The target is a peptidyl-prolyl cis-trans isomerase from Protacanthopterygii.

Target sequence: MADAEDEKLPSGWEKRMSRSSSRVYYFNHITNASQWERPVGSGDGSGEPDKVRCSHLLVKHSQSRRPSSWREENITRSKEEALDLIQKYIEQMQSGEEEFEALASQFSDCSSARNGGDLGLFGRGQMQKPFEDASFALKVGDMSGPVFTDSGVHVILRTG

Starting minibinder: EEEDFPPEELFEIFEALMEIYEDLFGGNERAFDEWLEERFSERMAEVFREMMKRYRERRRRRRR

The two are predicted to dock like this:
Amino acid sequence: MADAEDEKLPSGWEKRMSRSSSRVYYFNHITNASQWERPVGSGDGSGEPDKVRCSHLLVKHSQSRRPSSWREENITRSKEEALDLIQKYIEQMQSGEEEFEALASQFSDCSSARNGGDLGLFGRGQMQKPFEDASFALKVGDMSGPVFTDSGVHVILRTG
Amino acid sequence: EEEDFPPEELFEIFEALMEIYEDLFGGNERAFDEWLEERFSERMAEVFREMMKRYRERRRRRRR
Repeated sequence: MADAEDEKLPSGWEKRMSRSSSRVYYFNHITNASQWERPVGSGDGSGEPDKVRCSHLLVKHSQSRRPSSWREENITRSKEEALDLIQKYIEQMQSGEEEFEALASQFSDCSSARNGGDLGLFGRGQMQKPFEDASFALKVGDMSGPVFTDSGVHVILRTG
Repeated sequence: EEEDFPPEELFEIFEALMEIYEDLFGGNERAFDEWLEERFSERMAEVFREMMKRYRERRRRRRR
């Protein structure tokens, strides 16, 4: 009987059906990441680190708490447009067409763009909750899907 | 004779740090202070905390 193994997924992951291809895929509702491969379990309740190291790319929009950045004094793009940009960047990175650090340096609305989006180490209780939860749910080397905070739409790469 | 950051770079770094503080920490000063200690030496973290204190005092005066 394999339904326990088939249904036991790491934290946040769930099985879904692709509407366009009729293939099973996996979605994480904490990180908003999607993948075709079944995710492998790790660290849930047995090895969560005290701190993680992440980089991010932030796209702000007109509804951001502070709709201004080093790139643009008054950000007017809509939230939907910000999401579309983040989706585009994710696709470019997944295809190998672009590097995370390169896109973050050029297009992130966060000042961490000066360092390729690198935020260094941080623990729980520090960053905005959606960002924190996504960061701690990633495996080293993995990238989130779009993550929404009061500051805008992020994509997060866990590097340590 | 050794310096962690030249004075001109210090101001630029501080401005970037204040933007990160507002954008990612949501005004949680205690959390930001803890993060600074991980990212910078104890000495530099104290320098940035003092600059932040002065910056916040200036903003309160302007908001009157």

Every structure and binding outcome here is a computer prediction, and none comes from an assay.

## Positions 31 and 39

Does Ala31Val + Arg39Ala leave the binder's affinity intact? No, predicted affinity drops sharply, and the starting design remains the running best. Both positions lie in the binder's second helix, where Ala31 rests against the target's Gln126 and Arg39 hydrogen-bonds to the backbone of target Leu119. After the swaps, the binder has no reliable placement on the target. Branched valine may crowd the site, and alanine's side chain cannot hydrogen-bond, but we cannot tell which matters more.

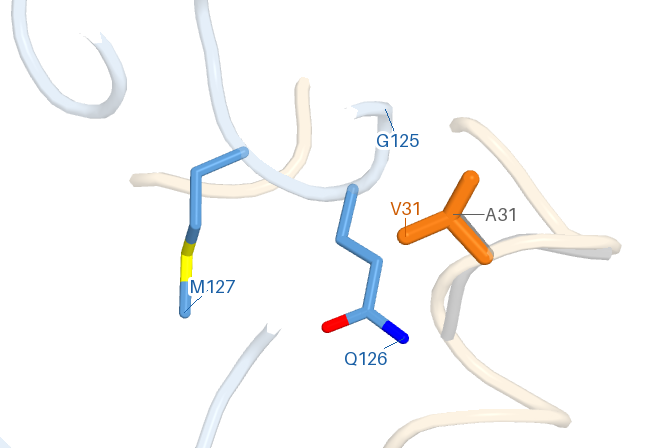
Ala31Val, laid onto the earlier design's pose beside target Gly125, Gln126 and Met127, with the old side chain gray, the new one orange and the target blue. The close-ups each come from a single predicted structure, whose polar contacts are dashed; some don't hold up in repeat predictions, and the text doesn't count them.

## Positions 16 and 38

Can you tell me whether Ala16Gln + Glu38Asp affects binding? It doesn't appear to in the prediction, so neither swap is kept. In the binder's first helix, Ala16 only grazes the target's Ser111 and Arg114, while glutamine settles against Ser111. In the second, Glu38 lies against target Lys51, and the shorter aspartate forms a salt bridge with it. Binder Arg39 also pairs with target Asp118. These new charge pairs may add little because water competes for them at a protein's surface.

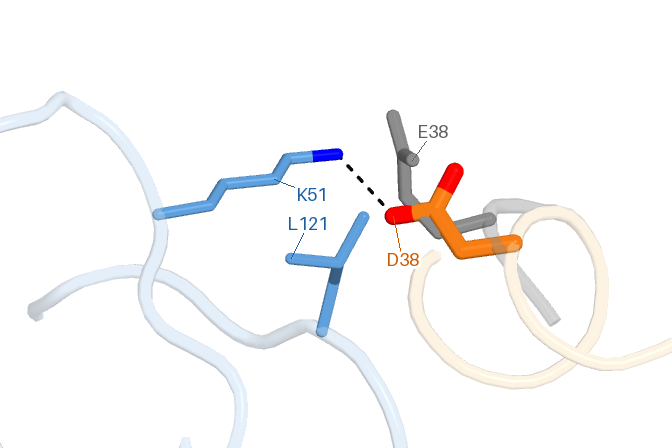
Glu38Asp, with target Lys51 and Leu121.

## Position 39

Is Arg39Asn something we would regret ordering? No, it greatly improves predicted binding, and this design becomes the running best. Where arginine bonded to the backbone of target Leu119, asparagine nestles against Gly120 and hydrogen-bonds to the backbone of Leu121. The binder's Trp35 gains a bond to that Leu121 backbone too. A short, neutral amide plausibly suits this target strand, since it can satisfy backbone groups without a long, flexible, charged side chain having to be held still.

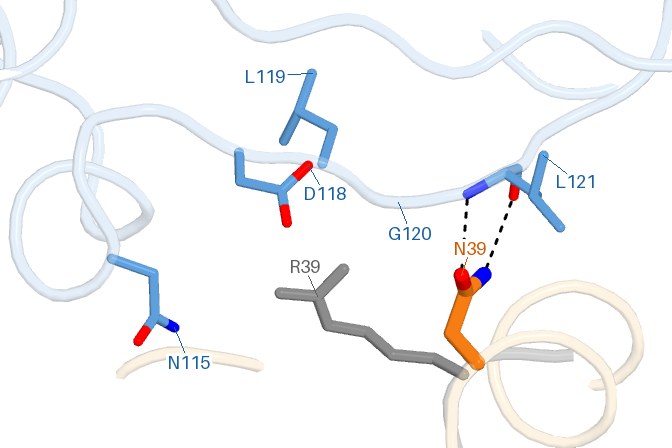
Arg39Asn, with target Asp118, Leu119, Gly120 and Leu121.

## Position 22

What would you expect Glu22Leu to do to the strength of binding? Probably nothing, according to the prediction, and Glu22 stays. This first-helix glutamate scarcely reaches the target's Arg66. Leucine leans on that arginine, and its backbone hydrogen-bonds to target Arg65. Nearby, the hydrogen bond to target Ser111 passes from binder Glu19 to the backbone of binder Ala16. The contacts shift without evident benefit, which suggests a peripheral position.

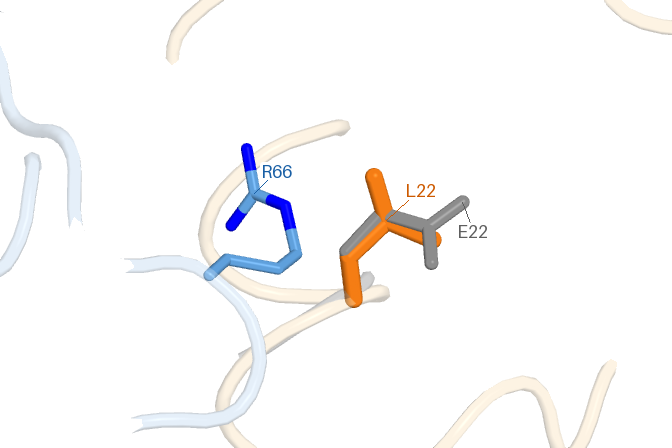
Glu22Leu, with target Arg66.

## Position 19

Does the binder's affinity survive Glu19Leu intact? No, computed affinity falls, so we keep the glutamate. From the first helix, Glu19 lies along target Arg66 and hydrogen-bonds to Ser111. Leucine merely touches Ser111, which bonds to the binder's Ala16 backbone instead. The previous design lost the same Glu19 hydrogen bond without harm, so the likelier cost is removing an acidic neighbor from the positively charged Arg66.

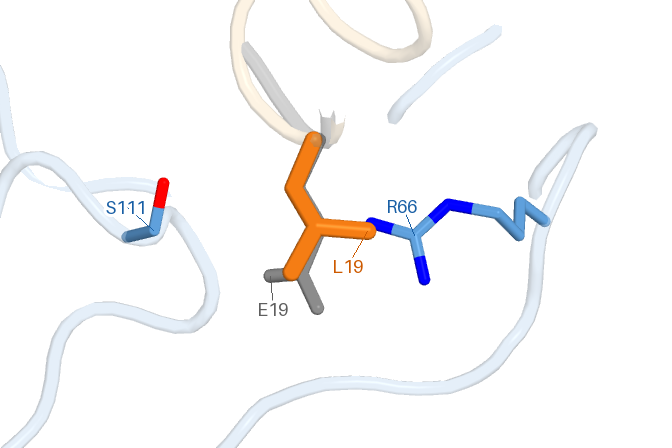
Glu19Leu, with target Arg66 and Ser111.

## Position 23

Does Asp23Gly affect how the binder holds the target? It seems to: predicted binding weakens drastically, and the swap is dropped. Asp23, near the end of the first helix, forms salt bridges with the target's Lys60 and Arg66, while its backbone hydrogen-bonds to Ser151. With glycine, no dependable bound arrangement emerges. The aspartate probably anchors the binder at this basic patch, and glycine may also loosen the helix.

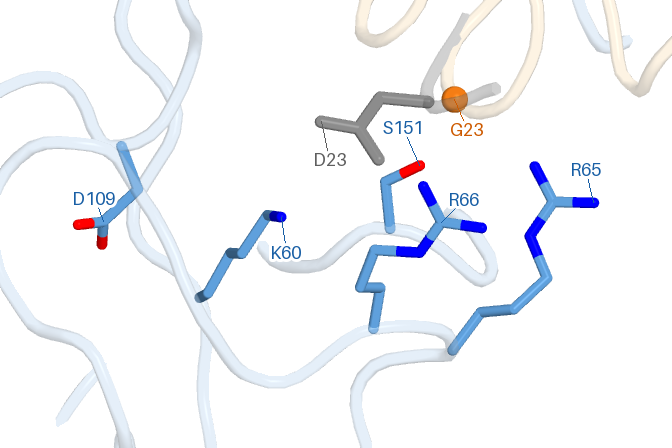
Asp23Gly, with target Lys60, Arg66 and Ser151.

## Charge and length at position 23

Would we regret ordering Asp23Glu? Probably, because modelled binding gets worse, and Asp23 stays. Glutamate preserves the salt bridges to target Lys60 and Arg66 and the backbone bond to Ser151, even adding packing and a side-chain bond with that serine. Binder Glu19 yields its bond with target Ser111 to the Ala16 backbone. These contacts don't readily explain the decline. Perhaps the extra methylene fits awkwardly where aspartate already reaches its partners.

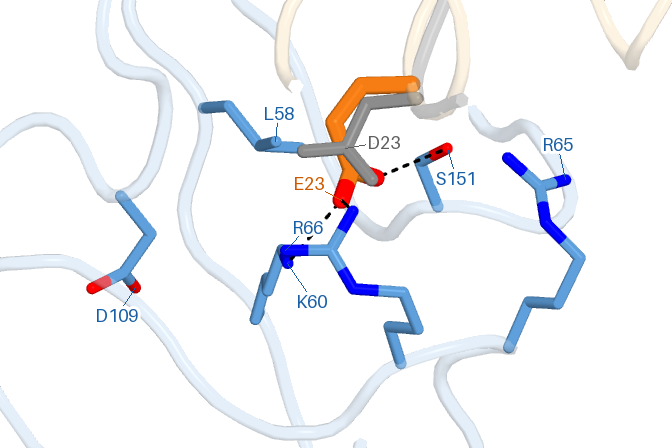
Asp23Glu, with target Leu58, Lys60, Arg66 and Ser151.

## Positions 16 and 39

What do you expect Ala16Leu + Asn39Glu to do to binding strength? The prediction says it probably weakens it a great deal, so the running best stands. Before the swaps, binder Ala16 skims target Ser111 and Arg114, and Asn39 fits against Gly120 and the Leu121 backbone. Afterward, the complex cannot be placed with any certainty. Glutamate brings a negative charge and lacks asparagine's hydrogen-bond donor, while leucine may be awkwardly shaped for its spot. Either could be responsible.

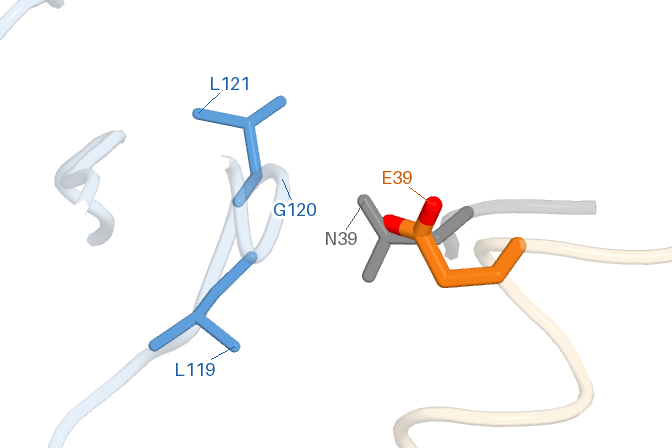
Asn39Glu, with target Leu119, Gly120 and Leu121.

## Position 38

Does Glu38Gln leave affinity intact? Yes, predicted affinity holds, though with no gain the swap is not adopted. In the running best, Glu38 both touches target Lys51 and forms a salt bridge with it. Neutral glutamine keeps the touch, gives up the charge pairing and hydrogen-bonds to target Gln126. The salt bridge therefore looks dispensable, unlike the acid at position 23.

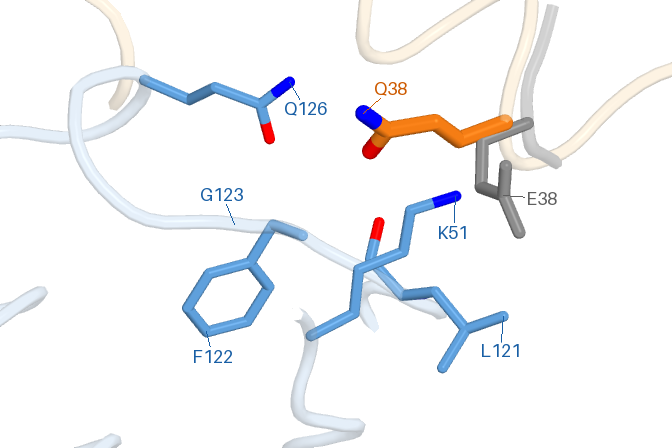
Glu38Gln, with target Lys51, Leu121, Phe122 and Gln126.

## A ring at position 38

Can you say whether Glu38Phe affects binding? In the model it doesn't appear to, and Glu38 remains. Phenylalanine trades the salt bridge for nonpolar contact with the target's Lys51, Leu121 and Phe122. Once again, target Ser111 bonds to the binder's Ala16 backbone in place of Glu19. The ring's packing may simply repay the lost polar interaction, so covering more surface need not help.

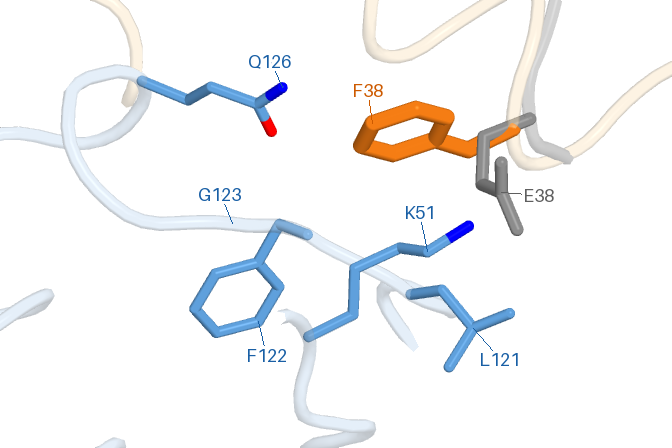
Glu38Phe, with target Lys51, Leu121 and Phe122.

## Positions 16 and 31

Is Ala16Met + Ala31Gly an order we would regret? No, it improves predicted binding, and both swaps join Asn39 in the new running best. Methionine lies against target Ser111 and Arg114, which alanine hardly reached. Glycine only brushes target Gly125 and Gln126, but the binder's loop residue Asn28 now hydrogen-bonds to both their backbones. Binder Trp35 loses its bond to target Leu121.

Flexible methionine may fill a gap, and removing the methyl at 31 may let the loop approach. That would fit the poor showing of the design with Val31, but neither swap is tested alone, so neither can claim the gain.

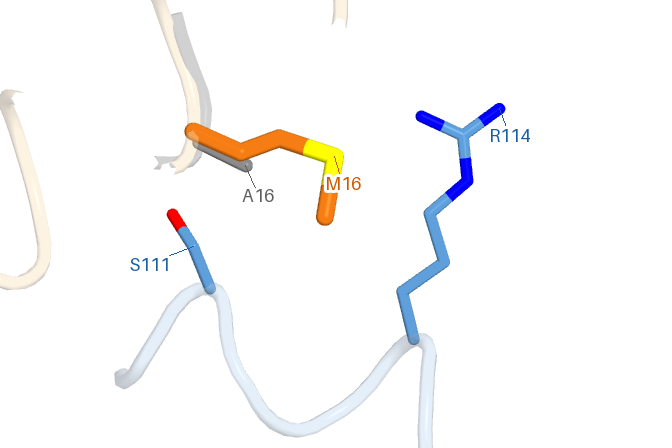
Ala16Met, with target Ser111 and Arg114.

## Positions 12 and 39

What would you expect of Glu12Gln + Asn39His? It probably weakens binding, by the computed result, and we keep neither swap. Glu12, in the first helix, forms a salt bridge with target Arg114, whereas glutamine finds no lasting partner. Histidine touches target Gly120 and Leu121, but its hydrogen bond goes to the Leu119 backbone, as arginine's did. Binder Trp35 gains contact with target Met127, and Glu38 loses a bond to target Gln126. The missing charge, the displaced bond at 39, or both could explain the drop.

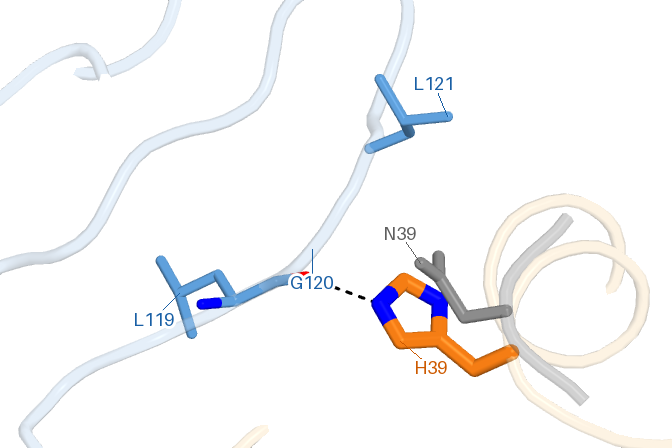
Asn39His, with target Leu119, Gly120 and Leu121.

## Positions 19 and 25

Is affinity still intact after Glu19Arg + Phe25His? No, predicted affinity falls steeply, and the running best is unchanged. Arg19 gives up the bond to target Ser111 and puts a positive charge close to Arg66, which now pairs with binder Glu22. In the binder's loop, histidine retains Phe25's contacts with target Gln126 and Met127 and adds a bond to the Gln126 backbone. However, binder Asn28 loses its own bond there, and Trp35 leaves target Phe122. Charge repulsion is a natural suspect, consistent with Glu19Leu, although the more polar ring may share the blame.

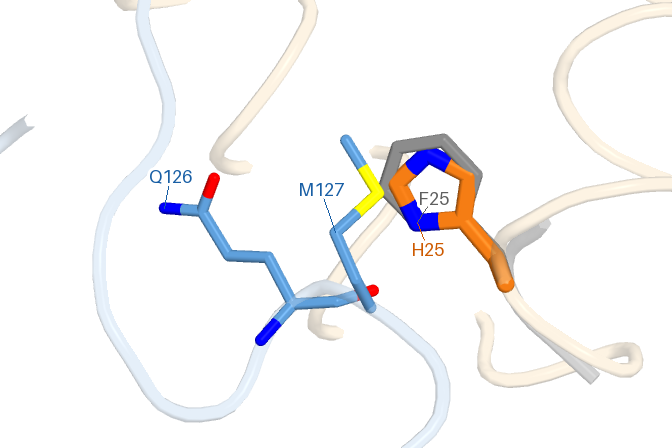
Phe25His, with target Gln126 and Met127.

## Position 34

Does Glu34Arg make a difference to binding? It doesn't appear to in the prediction, so Glu34 stays. This second-helix glutamate hydrogen-bonds to target Gln126, and arginine simply rests against the same residue. Reversing the charge is tolerated here, presumably because the partner is neutral and the hydrogen bond contributes little.

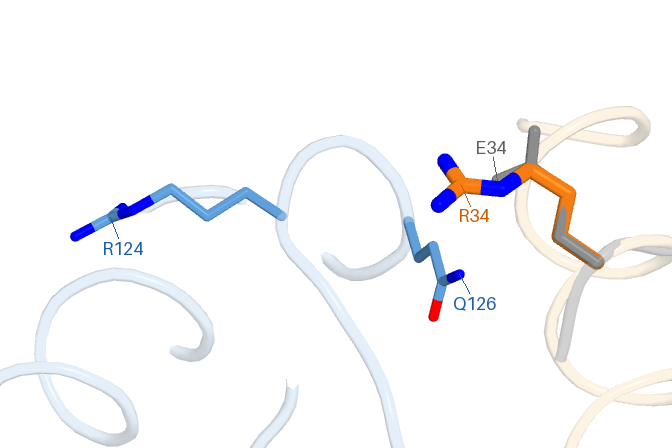
Glu34Arg, with target Arg124 and Gln126.

## Positions 25 and 38

Would we be sorry to have ordered Phe25Met + Glu38Ile? Not really; predicted binding is about the same, and the swaps are not carried forward. Methionine keeps phenylalanine's contact with target Met127 but lets go of Gln126. Isoleucine lies against target Lys51 and Leu121, without glutamate's salt bridge or its bond to Gln126. Binder Glu34 also loses its bond to Gln126, and the Met16 backbone replaces Glu19 as target Ser111's bonding partner. Keeping nonpolar contact with Met127 may be enough for this loop.

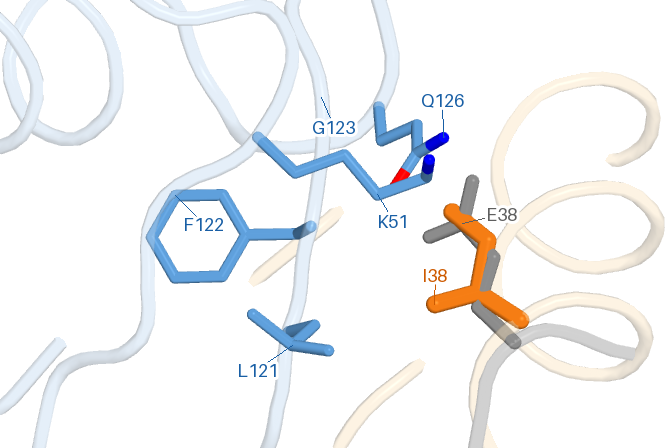
Glu38Ile, with target Lys51, Leu121 and Gln126.

## Positions 24 and 42

What should Leu24Ala + Glu42Pro do to the strength of binding? Probably weaken it, the model says, so both are set aside. At the end of the first helix, Leu24 sits among the target's His56, Leu119, Met127 and Phe131. Alanine keeps the backbone bonding to target Gln128, but of that pocket it reaches only Leu119. Binder Glu19 also slips from target Arg66 and loses its bond to Ser111. Position 42, in the third helix, has no stable target contact with either residue. An underfilled pocket is the likely cause, though proline could disturb the binder's fold.

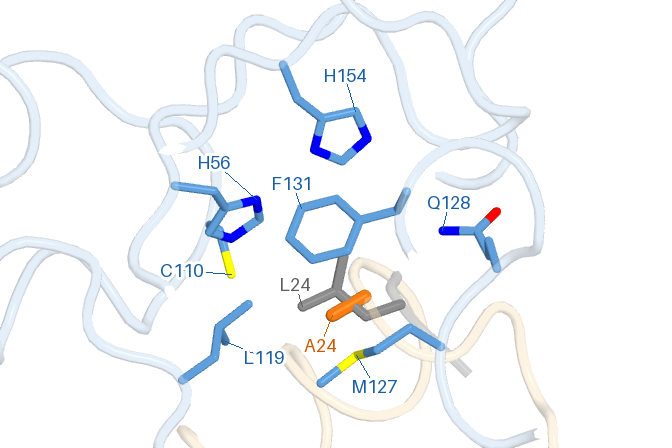
Leu24Ala, with target His56, Leu119, Met127, Gln128 and Phe131.

## What the target wants

The best design overall carries Ala16Met + Ala31Gly + Arg39Asn. It is predicted to bind far better than the starting design, with a confidently modelled interface.

Its sequence: EEEDFPPEELFEIFEMLMEIYEDLFGGNERGFDEWLEENFSERMAEVFREMMKRYRERRRRRRR

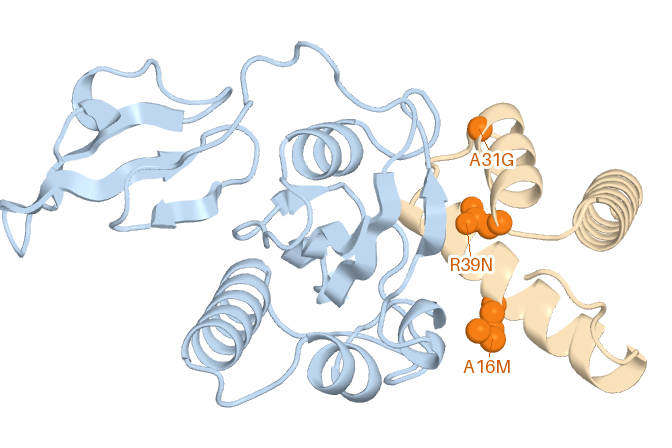
The whole final complex, with the target pale blue, the binder pale orange and the side chains that differ from the start as orange spheres.

So what should a binder offer this target? The predictions favor a short acid at position 23, between target Lys60 and Arg66, supported by glutamate at 19. They favor a sizable nonpolar side chain, leucine here, at 24 to fill the pocket around target Met127 and Phe131, with phenylalanine or methionine beside it at 25. At 39, the clearest single gain comes from asparagine, a compact amide that meets the target's Leu121 backbone.

Methionine at 16 and glycine at 31 are favored as a pair, with binder Asn28 reaching the target backbone at Gly125 and Gln126. Glu12 against target Arg114 looks worth keeping, though it is never changed alone. Binder Ile20 and Trp35 also line the interface but go untested, while positions 22, 34 and 38 accept quite different side chains with little predicted effect.

The predictions argue against removing or lengthening the acid at 23, or replacing the one at 19 with leucine. Less certainly, since the evidence comes from paired swaps, they disfavor a positive charge beside target Arg66, a shrunken side chain at 24, extra bulk at 31, and giving up the asparagine at 39.